User: The target is the PepSY-like domain-containing protein from Runella sp., with this sequence: MKKYLLPAVLILLNLQSCKQKVSYDHLPQGVKTNFAAHVTDAKEVTWEKNLDYYFAYFTMNGEQGMAVFYRADGNWLETDQALSINDLTAEQRKMLMRYKSADIKKMTEVKKNDNTDEIKVKIAQ
The starting design is a 78-residue minibinder: RFRIYLVLTNDPRRARRYKRRFARRARARRANSGRRARIREVTEELTGGLNIVRVIADDDAADDFFDDFEDFFFLRFR

Predicted starting complex, target first:
């Protein structure tokens, strides 16, 4: 009984992590097509699958990015991209001028398939 | 010391949704841990306009709060 309990516990722990690495060659064609259409200049691209979702993890301009696609037709849902200060528009930079550059710890742009674009900023003072 | 979290968006409905979400989480953290969190919203003020949601947390352990930003992505697609 004891020798079977340890393998069962390990299996249950792995079931809590539903994400699985996927090679590019095993992606649905729709995911490949929509990735190329929505994510340009990505490097070091890796893929994971969870349920009906395909996650691309990549680097763009030295910053981490992630994009999510739905099912085999690969409908693009969202892209999250880490930003540096130089990636901001003048309007966005103006809104952050009240904070010291050293206090701005992380900036992430989130683009969604409903045409919203937002920037999340973490500041520690 | 405290942490400040900003969401800059051109969509006022999304800004309002973030405000409600952050206020709920800030109250829950305070109730569960005895730590204080204060929510402040800064409405975008201008033409062509960015909406700004501002959250101030008085908690030195606020890095978990920012990780919830990133975790929101995965929660939305489960």
């Amino acid at each position: 009984m004891k020798k079977y309990l340890l393998p069962a516990v390990l299996i249950l722990l792995n079931l809590q992590s539903c994400k699985q690495k996927v090679s590019y060659d095993h992606l649905p064609q729709g995911v490949k097509t929509n990735f190329a259409a929505h994510v340009t200049d990505a490097k070091e691209v890796t893929w994971e699958k969870n349920l009906d979702y395909y996650f691309a993890y990549f680097t763009m301009n030295g910053e981490q990015g992630m994009a999510v696609f739905y099912r085999a037709d690969g409908n693009w849902l969202e892209t999250d991209q880490a930003l540096s200060i130089n990636d901001l528009t003048a309007e966005q930079r103006k809104m952050l001028m009240r904070y010291k550059s050293a206090d701005i710890k992380k900036m992430t742009e989130v683009k969604k398939n409903d045409n919203t674009d937002e920037i999340k900023v973490k500041i520690a003072q | 010391r405290f942490r400040i979290y900003l969401v800059l968006t051109n969509d006022p409905r999304r800004a309002r949704r973030y405000k409600r979400r952050f206020a709920r989480r800030a109250r829950a953290r305070r109730a569960n841990s005895g730590r204080r969190a204060r929510i402040r919203e800064v409405t975008e003020e201008l033409t062509g306009g960015l909406n700004i949601v501002r959250v101030i947390a008085d908690d030195d352990a606020a890095d978990d709060f920012f990780d919830d930003f990133e975790d929101f992505f995965f929660l939305r697609f489960r």
How does it sit on the target?

Expert: Binder strand 1 lies along a target strand, with the backbones of F2, I4, L6 and L8 hydrogen-bonded to the target's Q125, I123, V121 and I119. Next to that strand, binder R14 and Y18 on helix 1 reach the target's E118. At the far end of the chain, binder F73, F74 and F77 pack against a target patch that includes Y53, F55, M66 and V68. All of this is modelled: no lab measurement stands behind it, and each mutation's effect is called from how a structure prediction model scores the interface.

User: Start with L8I in strand 1. Would that mutant bind the target better or worse than the starting design?

Expert: Better, by prediction, so L8I is carried forward. The backbone pairing with the target's I119 is the same before and after, and binder Y18 even loses its packing on K120. The contacts therefore don't explain the gain. One possible reason is that isoleucine, branched close to the backbone, often suits a strand better than leucine.

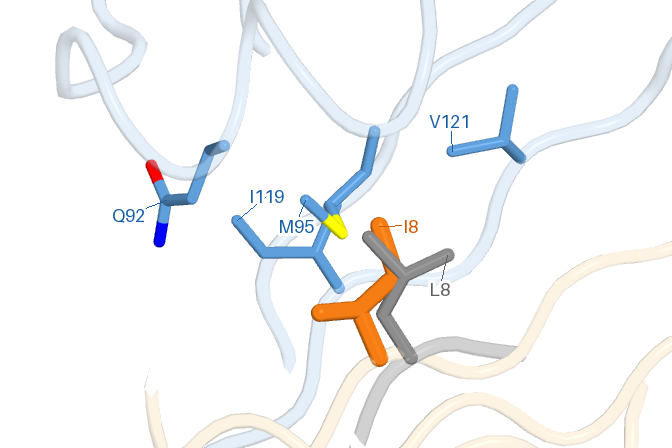
L8I in close-up, with the old side chain in gray, the new one in orange and target residues Q92, M95, I119 and V121 in blue. Throughout, dashed lines are the polar contacts of just the one model drawn; the text counts only contacts that most of the models share.

User: Next is F72K, in the loop near the end of the binder. Could it weaken the interaction with the target?

Expert: Unlikely; binding is expected to stay similar, and the best design so far is unchanged. F72 packs on the target's M66, V68 and E78, while K72 has no lasting contact with the target. Why losing that packing costs so little isn't clear from the contacts.

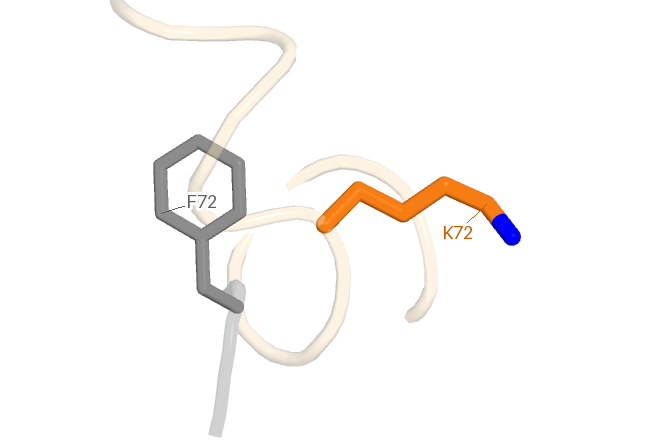
F72K in close-up, the old binder laid onto the new pose, with no target residue near enough to be drawn.

User: Take L6I in strand 1 together with R29V in a loop. Can you tell me whether the pair improves or worsens binding?

Expert: It improves it, according to the model, and both mutations are kept. I6 holds the backbone pairing with the target's V121 and the packing on Y99, but gives up L6's packing on V121 and I123. Position 29 touches nothing on the target either way. The pose shifts, and binder I8 now packs on L96 and Y18 on K120. Isoleucine's fit to a strand may help again, but the two mutations aren't separated, so neither gets the credit.

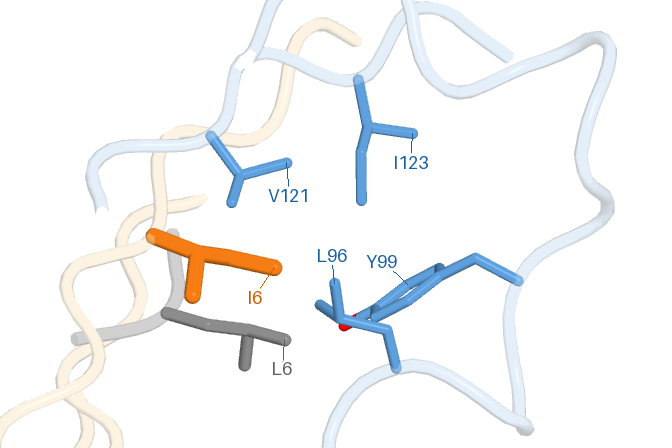
L6I in close-up, with target residues L96, Y99, V121 and I123.

User: Now L75F, in the end loop. Might this mutant be expected to bind more poorly?

Expert: No; predicted binding is similar, so L75 stays. L75 packs on the target's M66 and D80, whereas F75 only grazes F55 and M66. Binder F74 also loses T108, while I4 gains Y99 and T9 gains E118. These small gains and losses may simply offset one another.

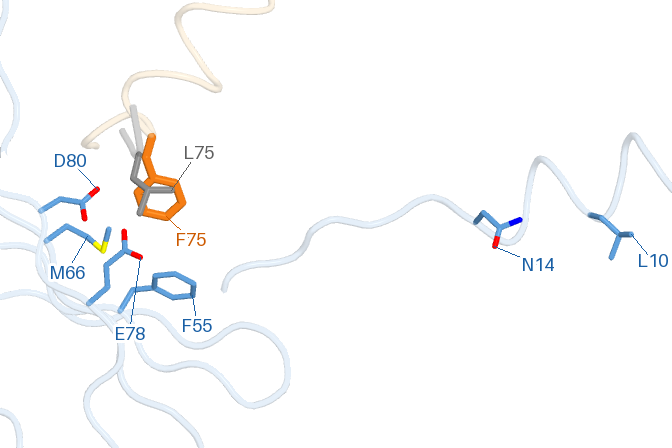
L75F in close-up, with target residues including F55, M66, E78 and D80.

User: Classify the effect of F2W + I4L, both in strand 1: increased, decreased or unchanged binding?

Expert: Decreased, as predicted, so neither is kept. F2 pairs through its backbone with the target's Q125. W2 loses that pairing, though it packs on I123 and Q125 and hydrogen-bonds to Q125. L4 keeps its backbone bond to I123 and swaps packing on Q125 for packing on Y99. Binder T9 also loses a hydrogen bond to the backbone of D117. The bulky tryptophan may disturb the end of the strand, but the pair can't be untangled.

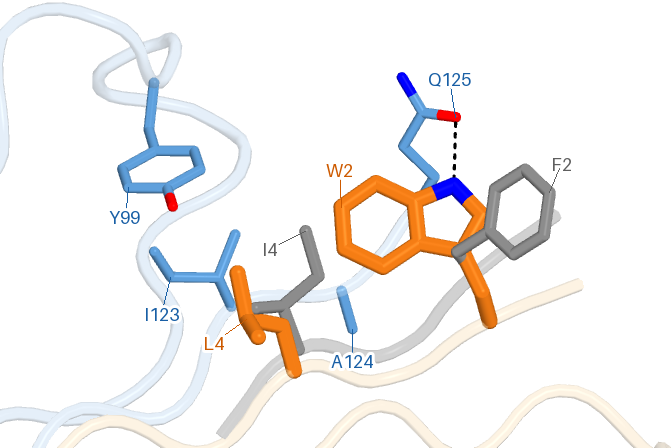
F2W and I4L in close-up, with target residues Y99, I123, A124 and Q125.

User: What about E70I, in the loop after helix 2? Does it compromise binding relative to the best design so far?

Expert: Yes, the model expects it to, and E70 stays. E70 packs on the target's K122 and forms a salt bridge with it; I70 has no steady contact with the target. Binder Y18 also loses its hydrogen bond to K120 and its packing there. The likely reason is charge: isoleucine has none to offer a lysine.

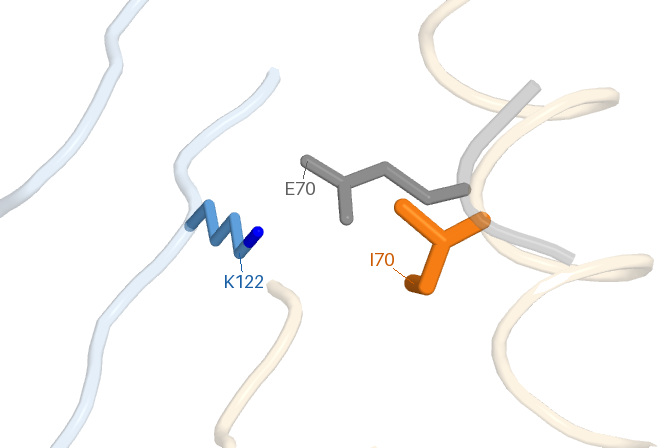
E70I in close-up, with target residue K122.

User: Consider R54N in strand 3 with F73L in the end loop. Would this mutant bind better or worse?

Expert: Worse, in the prediction, so both are dropped. R54 sits near the target's R98, a like charge, and N54 merely brushes Y99. F73 packs on K120 and bonds to it through its backbone; L73 packs instead on M66, V68, E78 and D80. The pose shifts, and Y18 loses K120 while I8 loses L96. The new packing perhaps doesn't repay those losses, though which mutation does the harm is unknown.

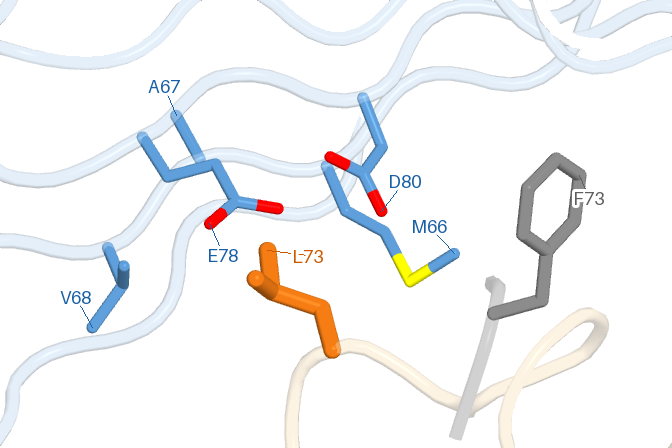
F73L in close-up, the old binder laid onto the new pose, with target residues M66, A67, V68, E78 and D80.

User: Then R3Y in strand 1 plus D11S in the loop after it. Could the pair weaken the interaction?

Expert: Unlikely; it is predicted to strengthen it, and both mutations are carried forward. R3 packs on the target's K122, and Y3 packs on both K122 and A124. S11 only skims T116, where D11 packed on it. With the pose shifted, binder V7 gains K120 and T9 gains a hydrogen bond to E118, while R14 loses its salt bridge with D114. An uncharged aromatic ring probably suits a lysine better than a positive arginine does, but D11S may contribute too.

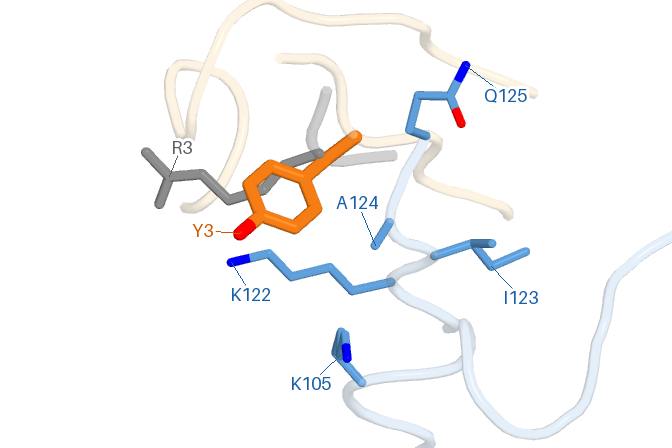
R3Y in close-up, with target residues K105, K122, I123, A124 and Q125.

User: T9A changes the end of strand 1. Does it improve or worsen binding?

Expert: It worsens it, on the model's reckoning, so T9 stays. T9 packs on the target's E118 and hydrogen-bonds to it; A9 does little more than graze D117 and E118. Binder V7 and F65 also lose their packing on K120. Alanine has no hydroxyl to bond with the glutamate, which probably accounts for part of the drop.

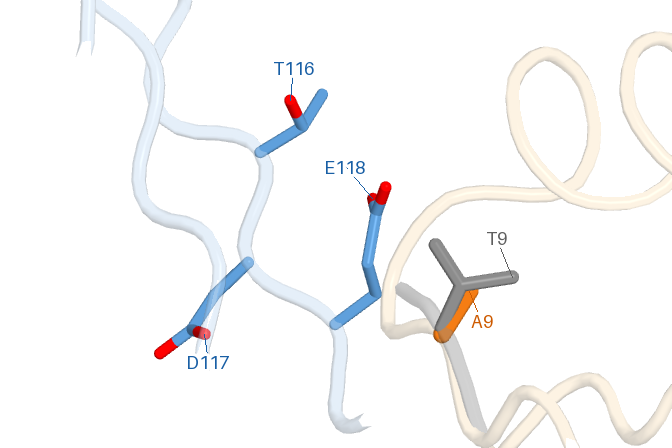
T9A in close-up, with target residues T116, D117 and E118.

User: N32R is in a loop and D63P is in helix 2. Might the mutant carrying both be expected to bind more poorly?

Expert: Yes, poorer binding is predicted, and neither is kept. D63 makes a salt bridge with the target's K122, and P63 touches nothing there. Position 32 is clear of the target before and after. Binder F2 also loses its backbone pairing with Q125. Proline can't replace the aspartate's charge, a plausible cause, though N32R isn't ruled out.

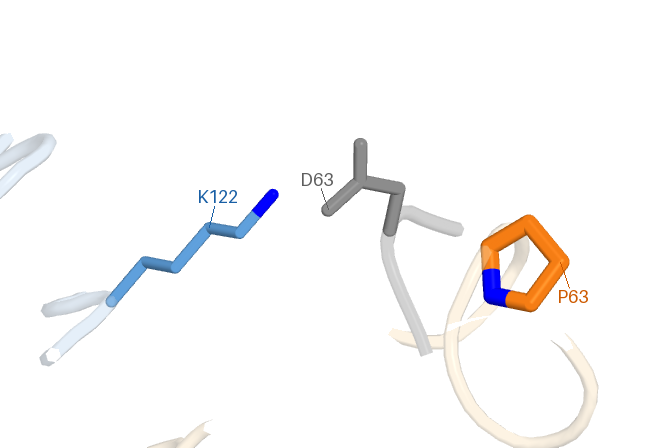
D63P in close-up, with target residue K122.

User: How would you classify F73Y + L75Y, both in the end loop: increased, decreased or unchanged?

Expert: Unchanged, as far as the model can tell, so the best design so far stands. In its current pose F73 makes no steady contact with the target, and neither does Y73. L75 just grazes K19, N50 and F55, and Y75 loses even that. With so little contact at either position, there was probably little to lose.

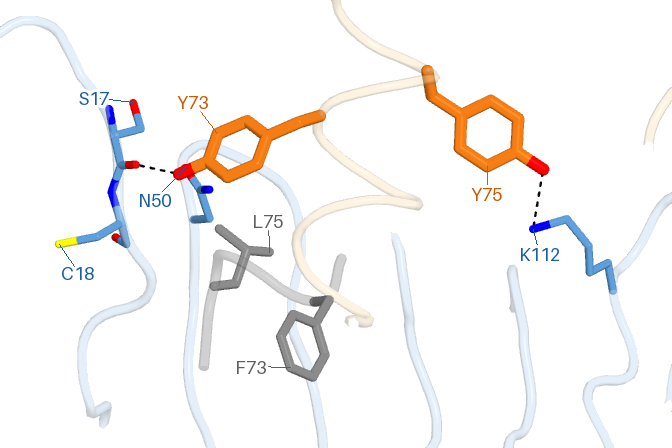
F73Y and L75Y in close-up, the old binder laid onto the new pose, with target residues S17, C18, N50 and K112.

User: D63P again, this time with F74R in the end loop. Does that compromise binding?

Expert: Yes, by prediction, and both are rejected. The salt bridge from D63 to the target's K122 is lost again. F74 has no steady contact, and R74 only brushes K19, another positive residue. Binder V7 also loses its packing on K120. Losing a negative charge and adding a positive one both look unhelpful beside lysines, but this mutant can't say which matters more.

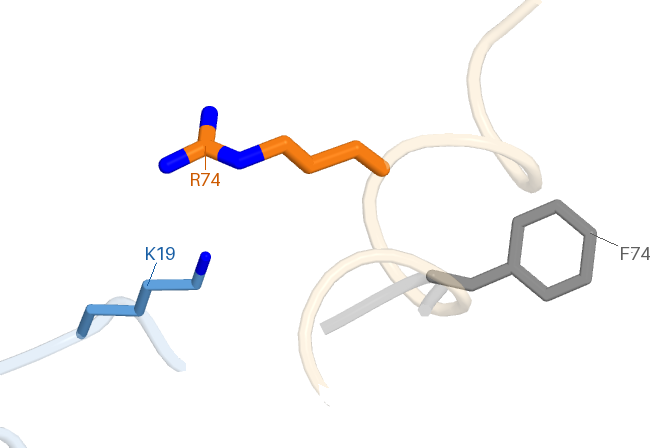
F74R in close-up, with target residue K19.

User: Would F2E in strand 1 with L75S in the end loop bind better or worse than the best design so far?

Expert: Worse, the model predicts, so F2 and L75 remain. E2 keeps the backbone pairing with the target's Q125, and S75 loses L75's faint contacts. The pose shifts: binder E70 takes up a salt bridge with K122 as D63 loses its own, and V7 and F65 come away from K120. Both mutations replace a greasy side chain with a polar one, which may hurt, but their effects aren't separated.

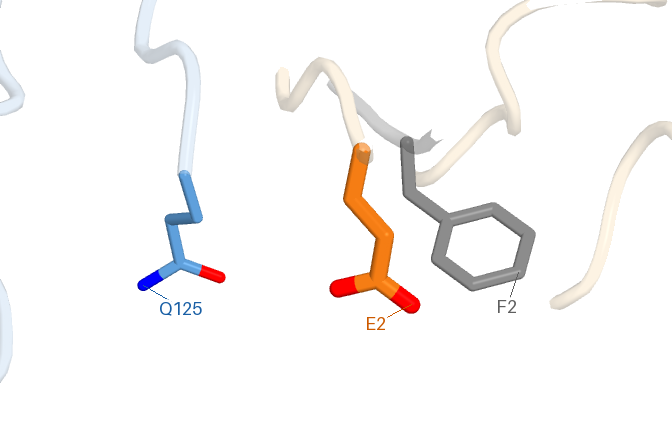
F2E in close-up, with target residue Q125.

User: Could I6M in strand 1, joined with L75I in the end loop, weaken the interaction?

Expert: Yes, it likely does, on this prediction, and neither is kept. M6 keeps the backbone pairing with the target's V121 and the packing on Y99, but trades I123 for L96. I75 has no steady contact. Elsewhere, T9 loses its hydrogen bond to E118 and D63 its salt bridge with K122. Methionine's flexible, unbranched chain may suit the strand less well, though L75I could share the blame.

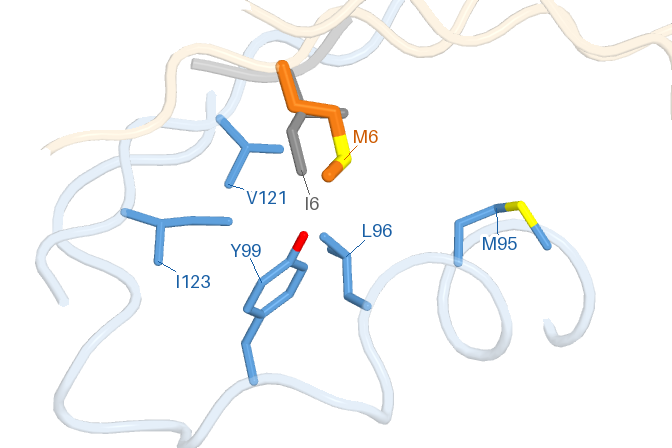
I6M in close-up, with target residues M95, L96, Y99, V121 and I123.

User: Here is F74R alone. Does it improve or worsen binding?

Expert: It worsens it, in the model's view, so F74 stays. Neither F74 nor R74 has a steady contact with the target, so the direct contacts don't explain the drop. The pose shifts, however, and three binder contacts go: V7 on K120, T9's hydrogen bond to E118 and D63's salt bridge with K122. An added positive charge near a lysine-rich surface may be the cause.

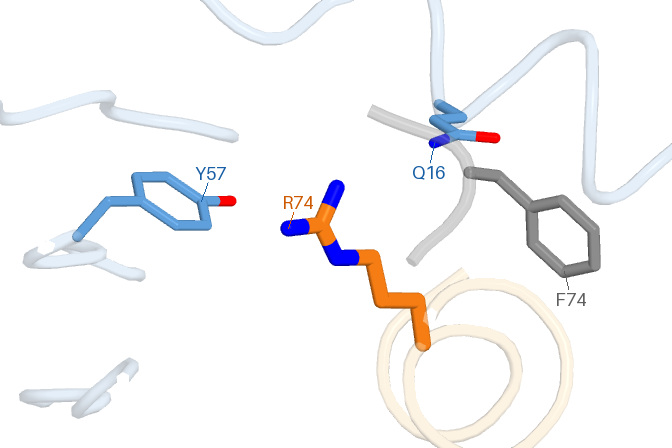
F74R in close-up, the old binder laid onto the new pose, with target residues Q16 and Y57.

User: Y18H is in helix 1 and F69L in the loop after helix 2. Might that mutant be expected to bind more poorly?

Expert: Yes, predicted binding is poorer, and both are dropped. H18 still packs on the target's E118 and hydrogen-bonds to it. L69 keeps M66, V68 and E78 but loses F55 and D80. Binder T9 loses its hydrogen bond to E118, and N10 its bond to the backbone of N115. Leucine is smaller than phenylalanine and has no ring, so it may fill the patch less well, but Y18H can't be cleared.

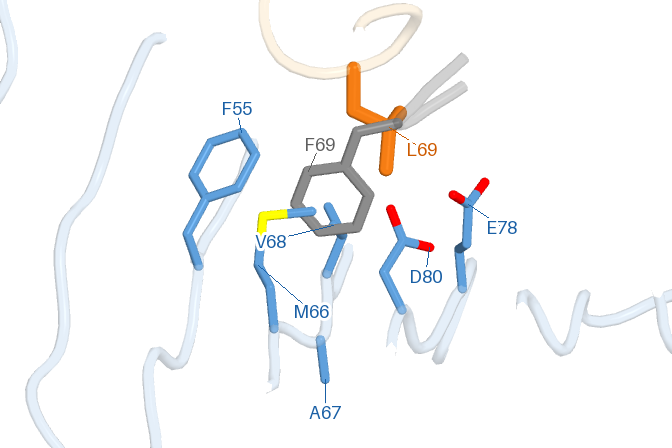
F69L in close-up, with target residues F55, M66, A67, V68, E78 and D80.

User: Which design is best overall, and what does it carry?

Expert: It is the mutant with L8I, L6I + R29V and R3Y + D11S, predicted to be far better than the starting design: RFYIYIVITNSPRRARRYKRRFARRARAVRANSGRRARIREVTEELTGGLNIVRVIADDDAADDFFDDFEDFFFLRFR

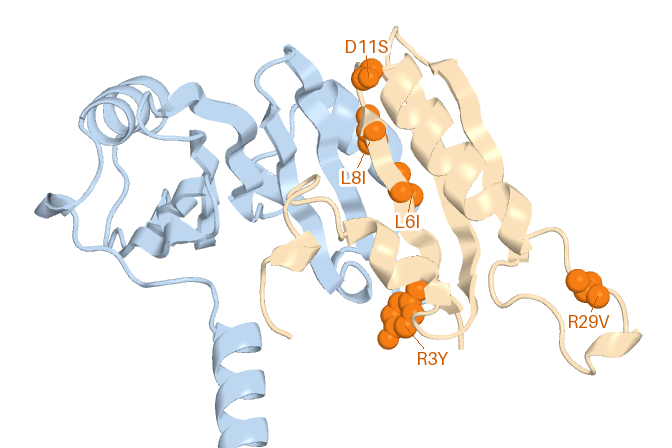
The whole final complex, target in pale blue and binder in pale orange, with the side chains that differ from the start as orange spheres.

User: So what does this target want from a binder?

Expert: First, a strand that pairs with its own strand from I119 to Q125. The predictions favor isoleucine at binder positions 8 and 6, most clearly at 8, where the mutation was tried alone. At position 3 they favor tyrosine over arginine beside K122, though D11S came with it.

Second, partners for its charges. Binder T9 should keep its hydroxyl for E118, which R14 and Y18 also contact. An acid near K122 looks useful: losing E70 alone is predicted to hurt, and in the final design D63 makes that salt bridge, though D63P was only tried alongside other mutations.

Third, aromatic packing on the patch around F55, M66 and V68. F69 fills it in the final design, and F69L fares worse, if only in company with Y18H. Position 72 looked tolerant of lysine, but in an earlier pose.

What to avoid is clearest at position 74, where arginine is predicted to hurt even alone. Position 75 matters less: phenylalanine there changes little.